The target is a carboxypeptidase regulatory-like domain-containing protein from Planctomycetota, or possibly one domain of it: MTLTRRAAVAALFVLTCSALSCGGPKRKPTYPTEGTLLLAGKPVGGVTVFLYSTDANETEPTHPFATTNPDGTFSLTTSAQNDGAPAGEYIVTLLYEPLDSPLARAKGKPPTFDKKYSDPKTSPLRAKIENKPKNTLDPFDVR

The starting design is a 75-residue minibinder: SEDDEGLTDESVYERNKNLYATYYRNLNEVLNEKGLDISPKKQKKLFRKLEKRYGKEAKKASDEELREMWREILQ

A model of the two together, with the target as the first chain:
Amino acid sequence: MTLTRRAAVAALFVLTCSALSCGGPKRKPTYPTEGTLLLAGKPVGGVTVFLYSTDANETEPTHPFATTNPDGTFSLTTSAQNDGAPAGEYIVTLLYEPLDSPLARAKGKPPTFDKKYSDPKTSPLRAKIENKPKNTLDPFDVR
Amino acid sequence: SEDDEGLTDESVYERNKNLYATYYRNLNEVLNEKGLDISPKKQKKLFRKLEKRYGKEAKKASDEELREMWREILQ
Repeated sequence: MTLTRRAAVAALFVLTCSALSCGGPKRKPTYPTEGTLLLAGKPVGGVTVFLYSTDANETEPTHPFATTNPDGTFSLTTSAQNDGAPAGEYIVTLLYEPLDSPLARAKGKPPTFDKKYSDPKTSPLRAKIENKPKNTLDPFDVR
Repeated sequence: SEDDEGLTDESVYERNKNLYATYYRNLNEVLNEKGLDISPKKQKKLFRKLEKRYGKEAKKASDEELREMWREILQ
């Protein structure tokens, strides 16, 4: 009885997970991408960075994003943690996310950004991601 | 909160950063299902709704549970 249950679970698991093509929809390959965000030359954490493809013909949008570390660094995620983004050119937007924690409240005032950075229609920030094993973006220094 | 006792500022920050990444990843899956593309301002409003309605539940939710919460919010 136990061996039969284990065999049945293994067979079902194999059927659901072992489609050799991985079964899911074809997704664009992603390329690991790191960057840095500065506010007036100083690193800023807790800012979520969103990328919007500039390809007007895009029919399958992706939404690469990251939240900056306290040292201002970030690593993009599209479908899996830190998997990067598809190759291409992007508009970059910024959104400050307050981190709700008793210890985080001691960090002072939240940063403020010009509203233009929060809208893909007005943001001047750009990123280019290439088909290579690691992309390191030029730092974004905003005011 | 009792769960935050004994944690350093850096470790709490990392936990919250990972939590937000989990929230965004699952919101993006639901947006893709619905064929929606939303502005950062609307994303902020949706996050306020998630926190207000689901609070502690969302912090401990599985990916599947989070996607269901997002589907309810986007109705």

The site centres on the target's strands, which present Thr48, Phe50, Tyr52, Phe65, Thr67 and Leu95. Around them lie the target's His63 loop and its stretch from Glu97 to Leu103. The binder lays helix 1 across this surface, with Tyr13, Tyr20 and Tyr24 facing the target, while a loop and the start of helix 2 contribute Asp37, Pro40, Gln43 and Lys44.

Every structure here is predicted, and every binding outcome is computed from those structures rather than measured. Each candidate is made from the best design so far, called the parent, and compared with it.

Following the swap of Gln43 to Tyr in helix 2, predicted affinity increases greatly over the starting design. Both side chains rest against target Phe50, so the contacts alone do not explain the size of the gain. A reasonable inference is that a broad, rigid ring suits this aromatic neighbour better than a flexible amide does. This candidate becomes the parent.

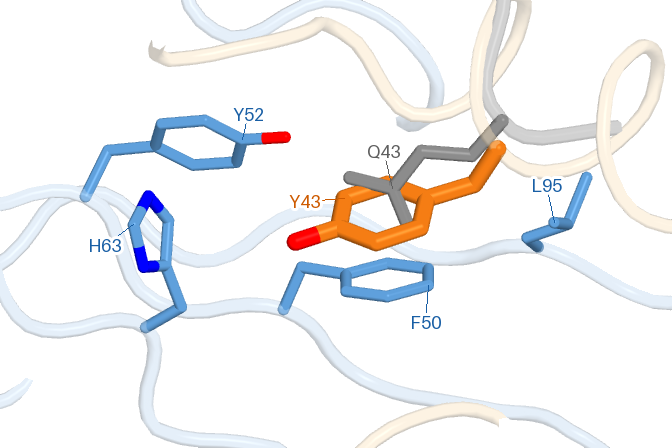
Gln43 to Tyr beside target Phe50, Tyr52, His63 and Leu95, with the old side chain gray, the new one orange and target residues blue. The close-ups each come from a single predicted structure, whose polar contacts are dashed; the description keeps to bonds found in a majority of the models.

Predicted binding strength for the Tyr24 to Gly variant seems lower than for the parent. The helix 1 tyrosine covers target Thr48, Phe50 and Phe65, whereas glycine only grazes Phe65, and binder Ala21 loses its contact with that same ring. The loss of aromatic packing is the likely cause, although glycine's tendency to loosen helices may contribute. Tyr24 stays.

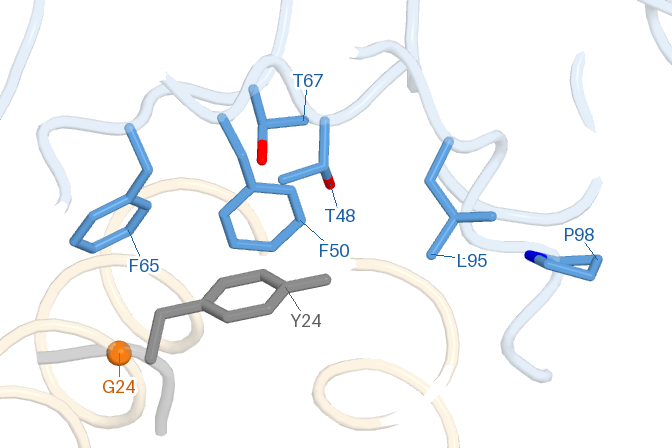
Tyr24 to Gly, with target Thr48, Phe50 and Phe65 among the surrounding residues.

The modelled affinity conferred by Lys59 to Ile roughly equals that of the parent. Sitting in helix 3, the lysine just brushes target Leu103, and isoleucine finds no lasting partner. The binder shifts on the target and its Pro40 meets target Leu95, with no net benefit. The swap is not kept.

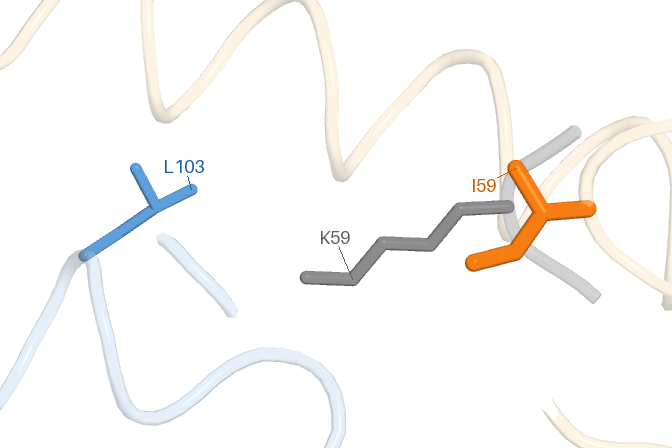
Lys59 to Ile, shown with target Leu103.

Swapping Tyr20 to Phe together with Asn32 to Ser, both in helix 1, is predicted to leave binding about unchanged. Tyrosine lies against target Pro98, Leu99 and Leu103, of which phenylalanine keeps only Leu99. Serine gives up the asparagine's hydrogen bond to target His63 and scarcely reaches target Glu60. Meanwhile binder Tyr43 picks up a hydrogen bond to that histidine, which may offset the losses. Neither swap is carried forward.

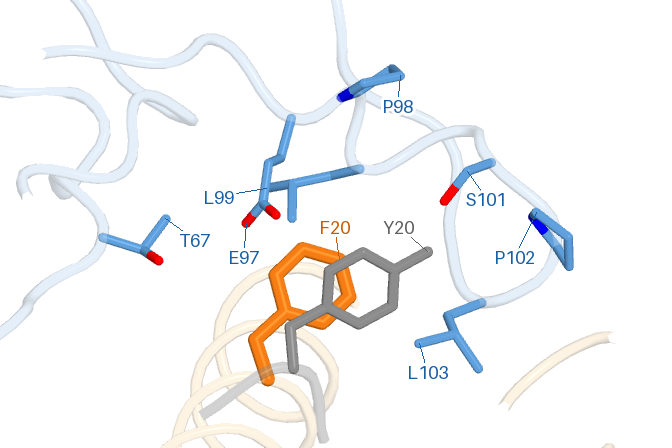
Tyr20 to Phe near target Glu97, Pro98, Leu99 and Leu103.

With Tyr43 to Leu, computed binding comes out far weaker than for the parent. Tyrosine sits against target Phe50, but the leucine variant cannot be placed reliably on the target, so there are no new contacts to read. Leucine is a sizeable nonpolar residue, which suggests that hydrophobicity alone does not satisfy this position. Tyr43 stays.

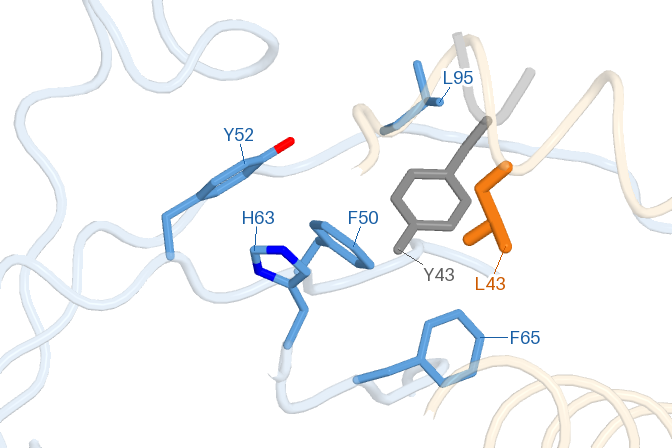
Tyr43 to Leu, shown with target Phe50, Tyr52, His63, Phe65 and Leu95.

Following Tyr43 to Thr, expected affinity decreases sharply relative to the parent. Threonine still touches target Phe50, yet over in helix 1, Ala21 and Arg25 come away from target Phe65, and Asn28 loses its packing against target His63. A short, branched side chain may seat the binder less well than a ring, with effects well beyond its own position. The parent stands.

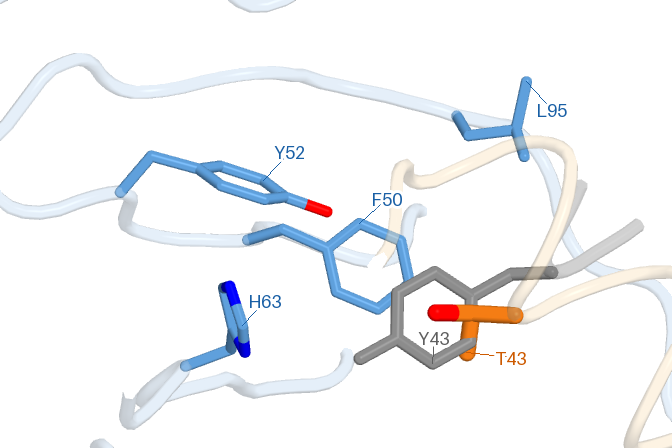
Tyr43 to Thr among target Phe50, Tyr52, His63 and Leu95.

Modelled binding strength for the Leu7 to Tyr variant seems level with the parent. This position lies in the loop before helix 1, and neither side chain makes a persistent contact with the target. An added ring presumably offers little when it has no surface to meet. Leu7 is retained.

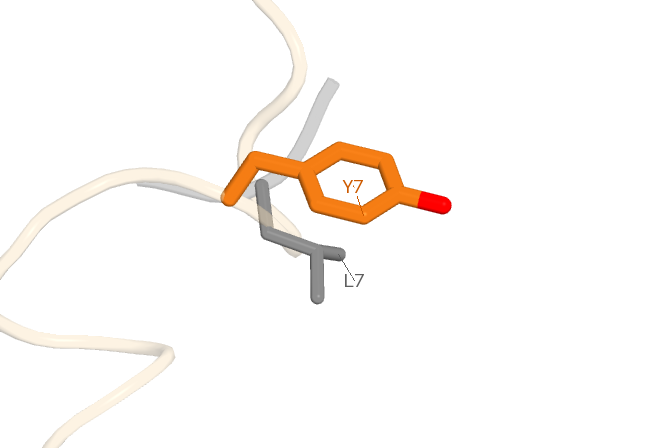
Leu7 to Tyr, with no target residue close enough to be drawn.

The predicted affinity conferred by Tyr20 to Arg exceeds that of the parent. Where tyrosine simply leans on target Pro98, Leu99 and Leu103, arginine lies along target Glu97 and Leu99 and forms a salt bridge with the glutamate. It also hydrogen bonds to target Thr48 and Thr67 and to the backbone of Glu97 and Pro98. A long chain ending in a charged hydrogen-bond donor appears to suit this oxygen-rich patch. The binder also shifts, bringing its Asp9 against target Pro102 and Leu103 and letting its Asn16 bond to the backbone of target Asp100. Arg20 joins Tyr43 in the new parent.

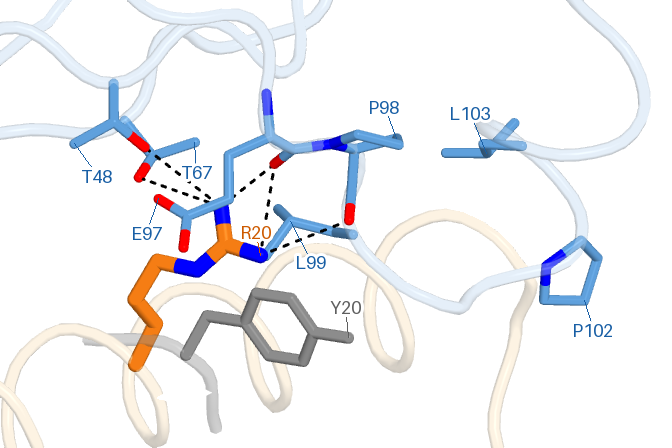
Tyr20 to Arg beside target Thr48, Thr67, Glu97, Pro98 and Leu99.

Asp37 to Val, in the loop between helices 1 and 2, is predicted to make little difference to binding. Aspartate touches target Pro61 and hydrogen bonds to target His63. Valine keeps the proline contact and trades the hydrogen bond for packing against target Tyr52. That exchange, along with gains and losses elsewhere, seems to balance out, and the parent keeps Asp37.

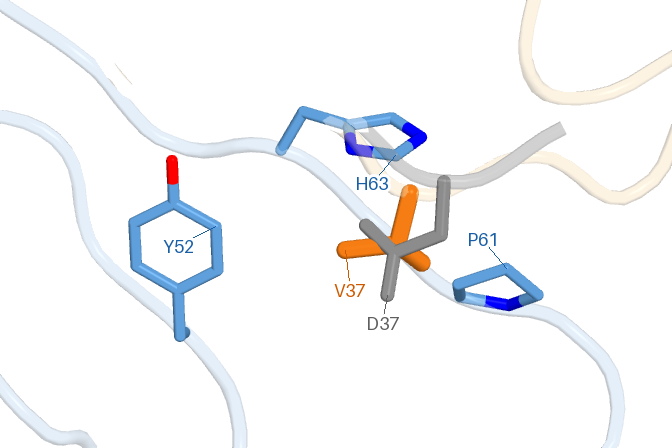
Asp37 to Val next to target Tyr52, Pro61 and His63.

With Glu29 to Leu in helix 1, modelled binding comes out about equal to the parent's. A salt bridge with target Arg27 gives way to packing against that arginine and target Ser79. Salt bridges at the edge of an interface often contribute little because water competes for both charges, and that may apply here. The swap is set aside.

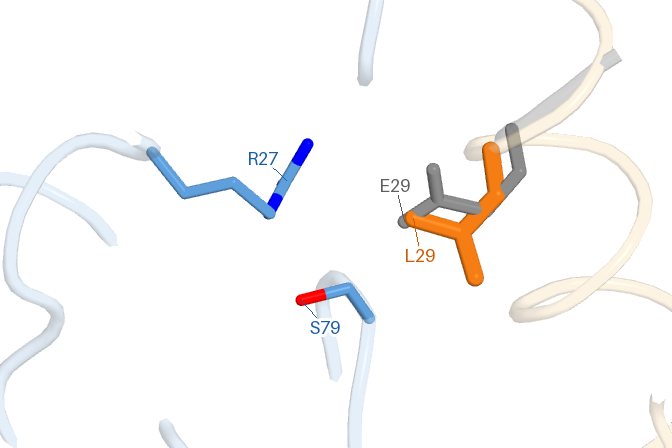
Glu29 to Leu beside target Arg27 and Ser79.

Following Arg20 to Ser, predicted affinity decreases relative to the parent. Serine holds none of the arginine's contacts with target Thr48, Thr67 or Glu97 to Leu99, probably because it is too short to reach. Other helix 1 residues pick up some packing, including Leu31 against target His63, but apparently too little to compensate. Arg20 stays.

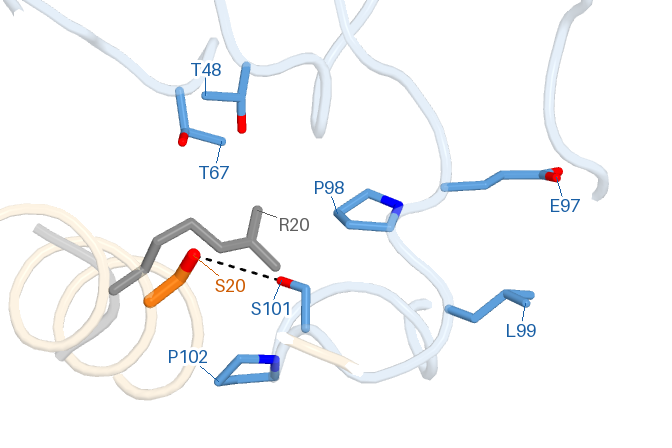
Arg20 to Ser, shown with target Thr48, Thr67, Glu97, Pro98 and Leu99.

Computed binding strength for the Tyr13 to Phe variant seems level with the parent. Removing the hydroxyl from this helix 1 residue removes its hydrogen bonds to the backbone of target Gly46 and Thr68, while the ring remains against target Asn69, Pro70 and Leu99. The hydroxyl therefore looks dispensable, a reminder that a visible hydrogen bond need not bring a net gain. The parent is unchanged.

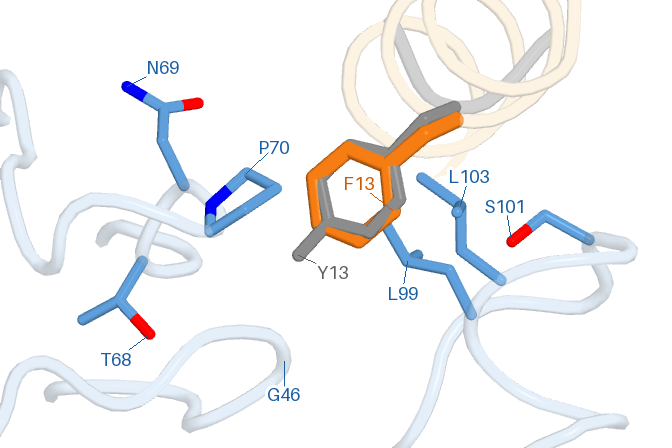
Tyr13 to Phe among target Gly46, Thr68, Asn69, Pro70 and Leu99.

The expected affinity conferred by Asp9 to Glu about matches that of the parent. Near the start of helix 1, aspartate touches target Pro102 and Leu103, while the longer glutamate settles on no partner. Those peripheral contacts seem to carry little weight, and the swap is not adopted.

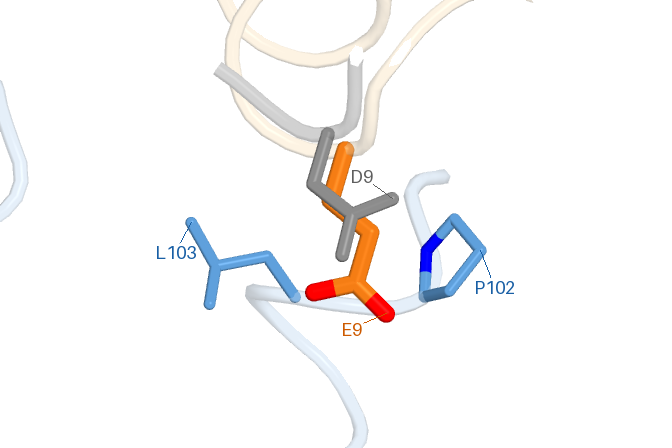
Asp9 to Glu near target Pro102 and Leu103.

Combining Ala21 to Tyr with Tyr24 to Glu is predicted to weaken binding greatly. Alanine sits against target Phe65, whereas the bulky Tyr21 meets target Thr77 and Gln81 and bonds to the latter's backbone. Glu24 keeps target Phe65 but loses Phe50 and Glu97, including the hydrogen bond to that glutamate. Crowding at position 21, loss of the ring at 24 and repulsion between the two acids are all plausible, but the paired swaps do not let us assign the blame. Both are dropped.

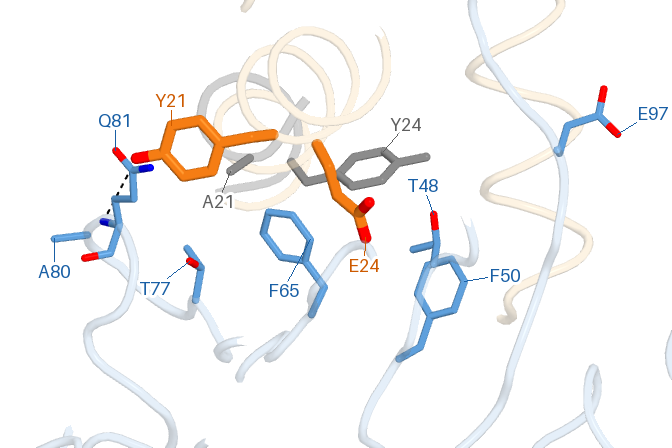
Ala21 to Tyr and Tyr24 to Glu, with target Phe50, Phe65, Thr77, Gln81 and Glu97.

With Ser11 to Glu and Asn16 to Arg, both in helix 1, predicted binding comes out stronger than for the parent. Position 11 has no stable target contact before or after. Arg16 preserves the asparagine's contact with target Leu99 and its hydrogen bond to the backbone of target Asp100, and now also packs against that aspartate. A positive charge there may help, as may a glutamate stabilising the amino end of the helix, but neither swap is tested alone. Both pass into the new parent.

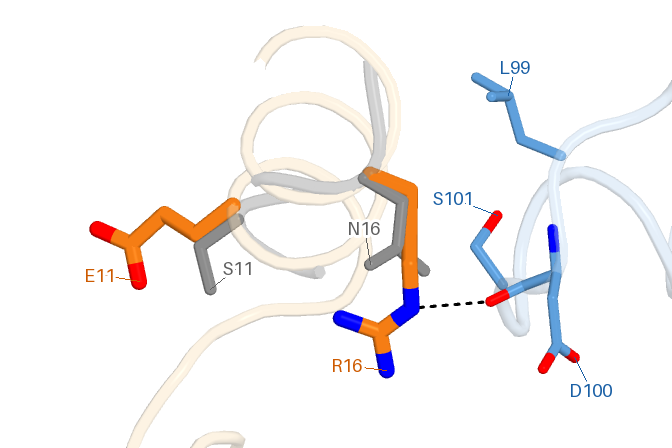
Ser11 to Glu and Asn16 to Arg, shown with target Leu99, Asp100 and Ser101.

Following Glu10 to Asp, modelled affinity is maintained at about the parent's level. Early in helix 1, glutamate rests on target Leu103, which the shorter aspartate only skims. Binder Arg20 also loses its hydrogen bond to target Thr67, so neither contact looks essential. Glu10 is retained.

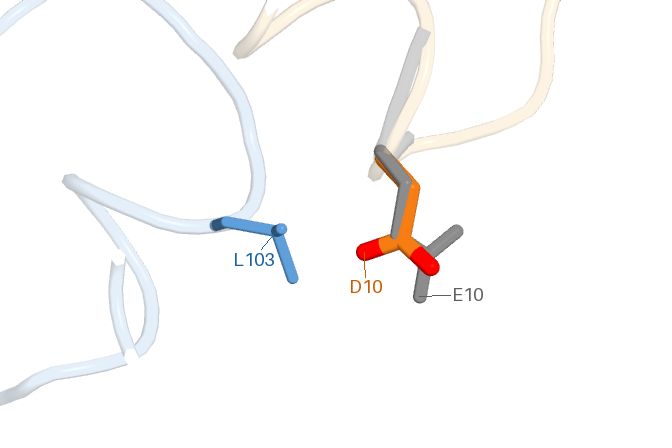
Glu10 to Asp beside target Leu103.

Predicted binding strength for Asp37 to Val, now made alongside Glu11 and Arg16, seems level with the parent. The loop residue again exchanges a hydrogen bond to target His63 for packing against target Tyr52, while binder Arg20 lets go of target Thr48 and Thr67. The same outcome in two backgrounds suggests that position 37 accepts either chemistry. The parent keeps its aspartate.

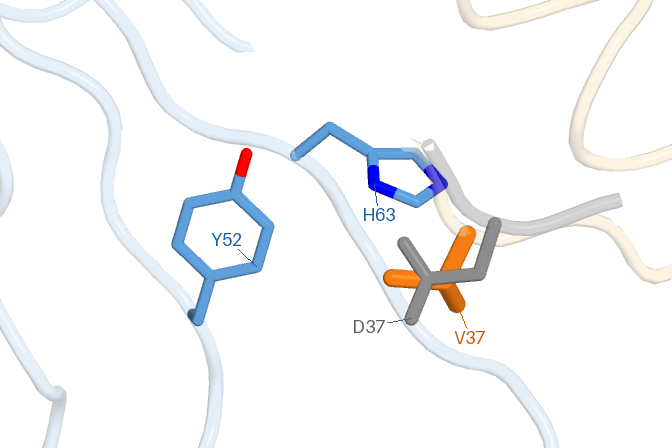
Asp37 to Val, shown with target Tyr52 and His63.

The computed affinity conferred by Asp9 to Glu with Tyr24 to His roughly equals that of the parent. This time Glu9 retains the contacts with target Pro102 and Leu103. His24 loses the tyrosine's hydrogen bond to target Glu97 but still spans target Phe50 and Phe65, as neither glycine nor glutamate does, suggesting that the ring matters most. Binder Arg20 loses its salt bridge and its bonds to the target threonines, perhaps offset by new contacts with target Tyr52 and His63 elsewhere. Neither swap is kept.

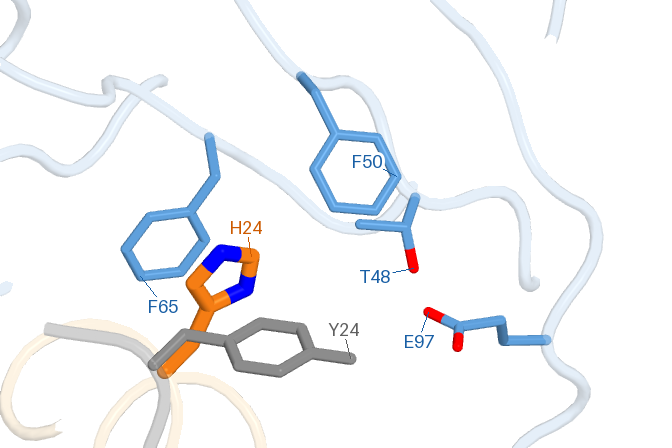
Tyr24 to His among target Thr48, Phe50, Phe65 and Glu97.

The best design of the series carries Ser11 to Glu, Asn16 to Arg, Tyr20 to Arg and Gln43 to Tyr. Its interface is modelled with confidence, and it is predicted to bind far more strongly than the starting design.

Its sequence is: SEDDEGLTDEEVYERRKNLRATYYRNLNEVLNEKGLDISPKKYKKLFRKLEKRYGKEAKKASDEELREMWREILQ

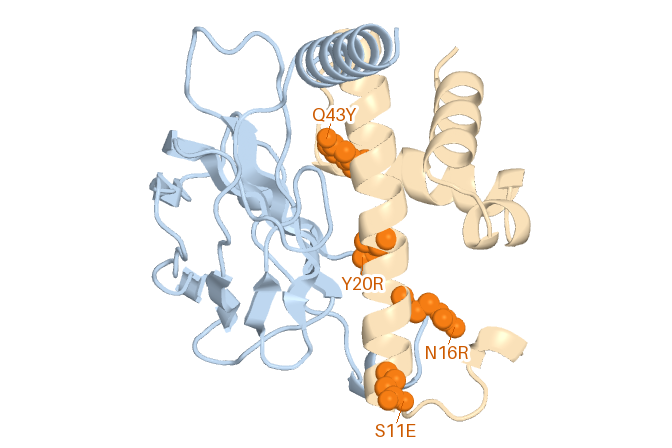
The whole final complex, with the target pale blue, the binder pale orange and the side chains that differ from the start as orange spheres.

Against this target, the predictions favor aromatic rings at binder positions 43 and 24. At 43, facing target Phe50, tyrosine ranks far above glutamine, leucine and threonine. At 24 they favor a ring that reaches both target Phe50 and Phe65, with histidine tolerated in place of tyrosine in a paired swap.

Along the target's Glu97 to Asp100 loop, they favor long, positively charged hydrogen-bond donors: arginine at binder position 20, where the benefit seems spread over several contacts, and arginine at 16, supported only in combination with Glu11. Binder positions 7, 9, 10, 29, 32, 37 and 59 tolerate the swaps tried, and position 13 accepts phenylalanine as readily as tyrosine. The changes to avoid, on these predictions, are removing the ring at 43 or 24, shortening residue 20 to serine, and pairing a bulky residue at 21 with an acid at 24.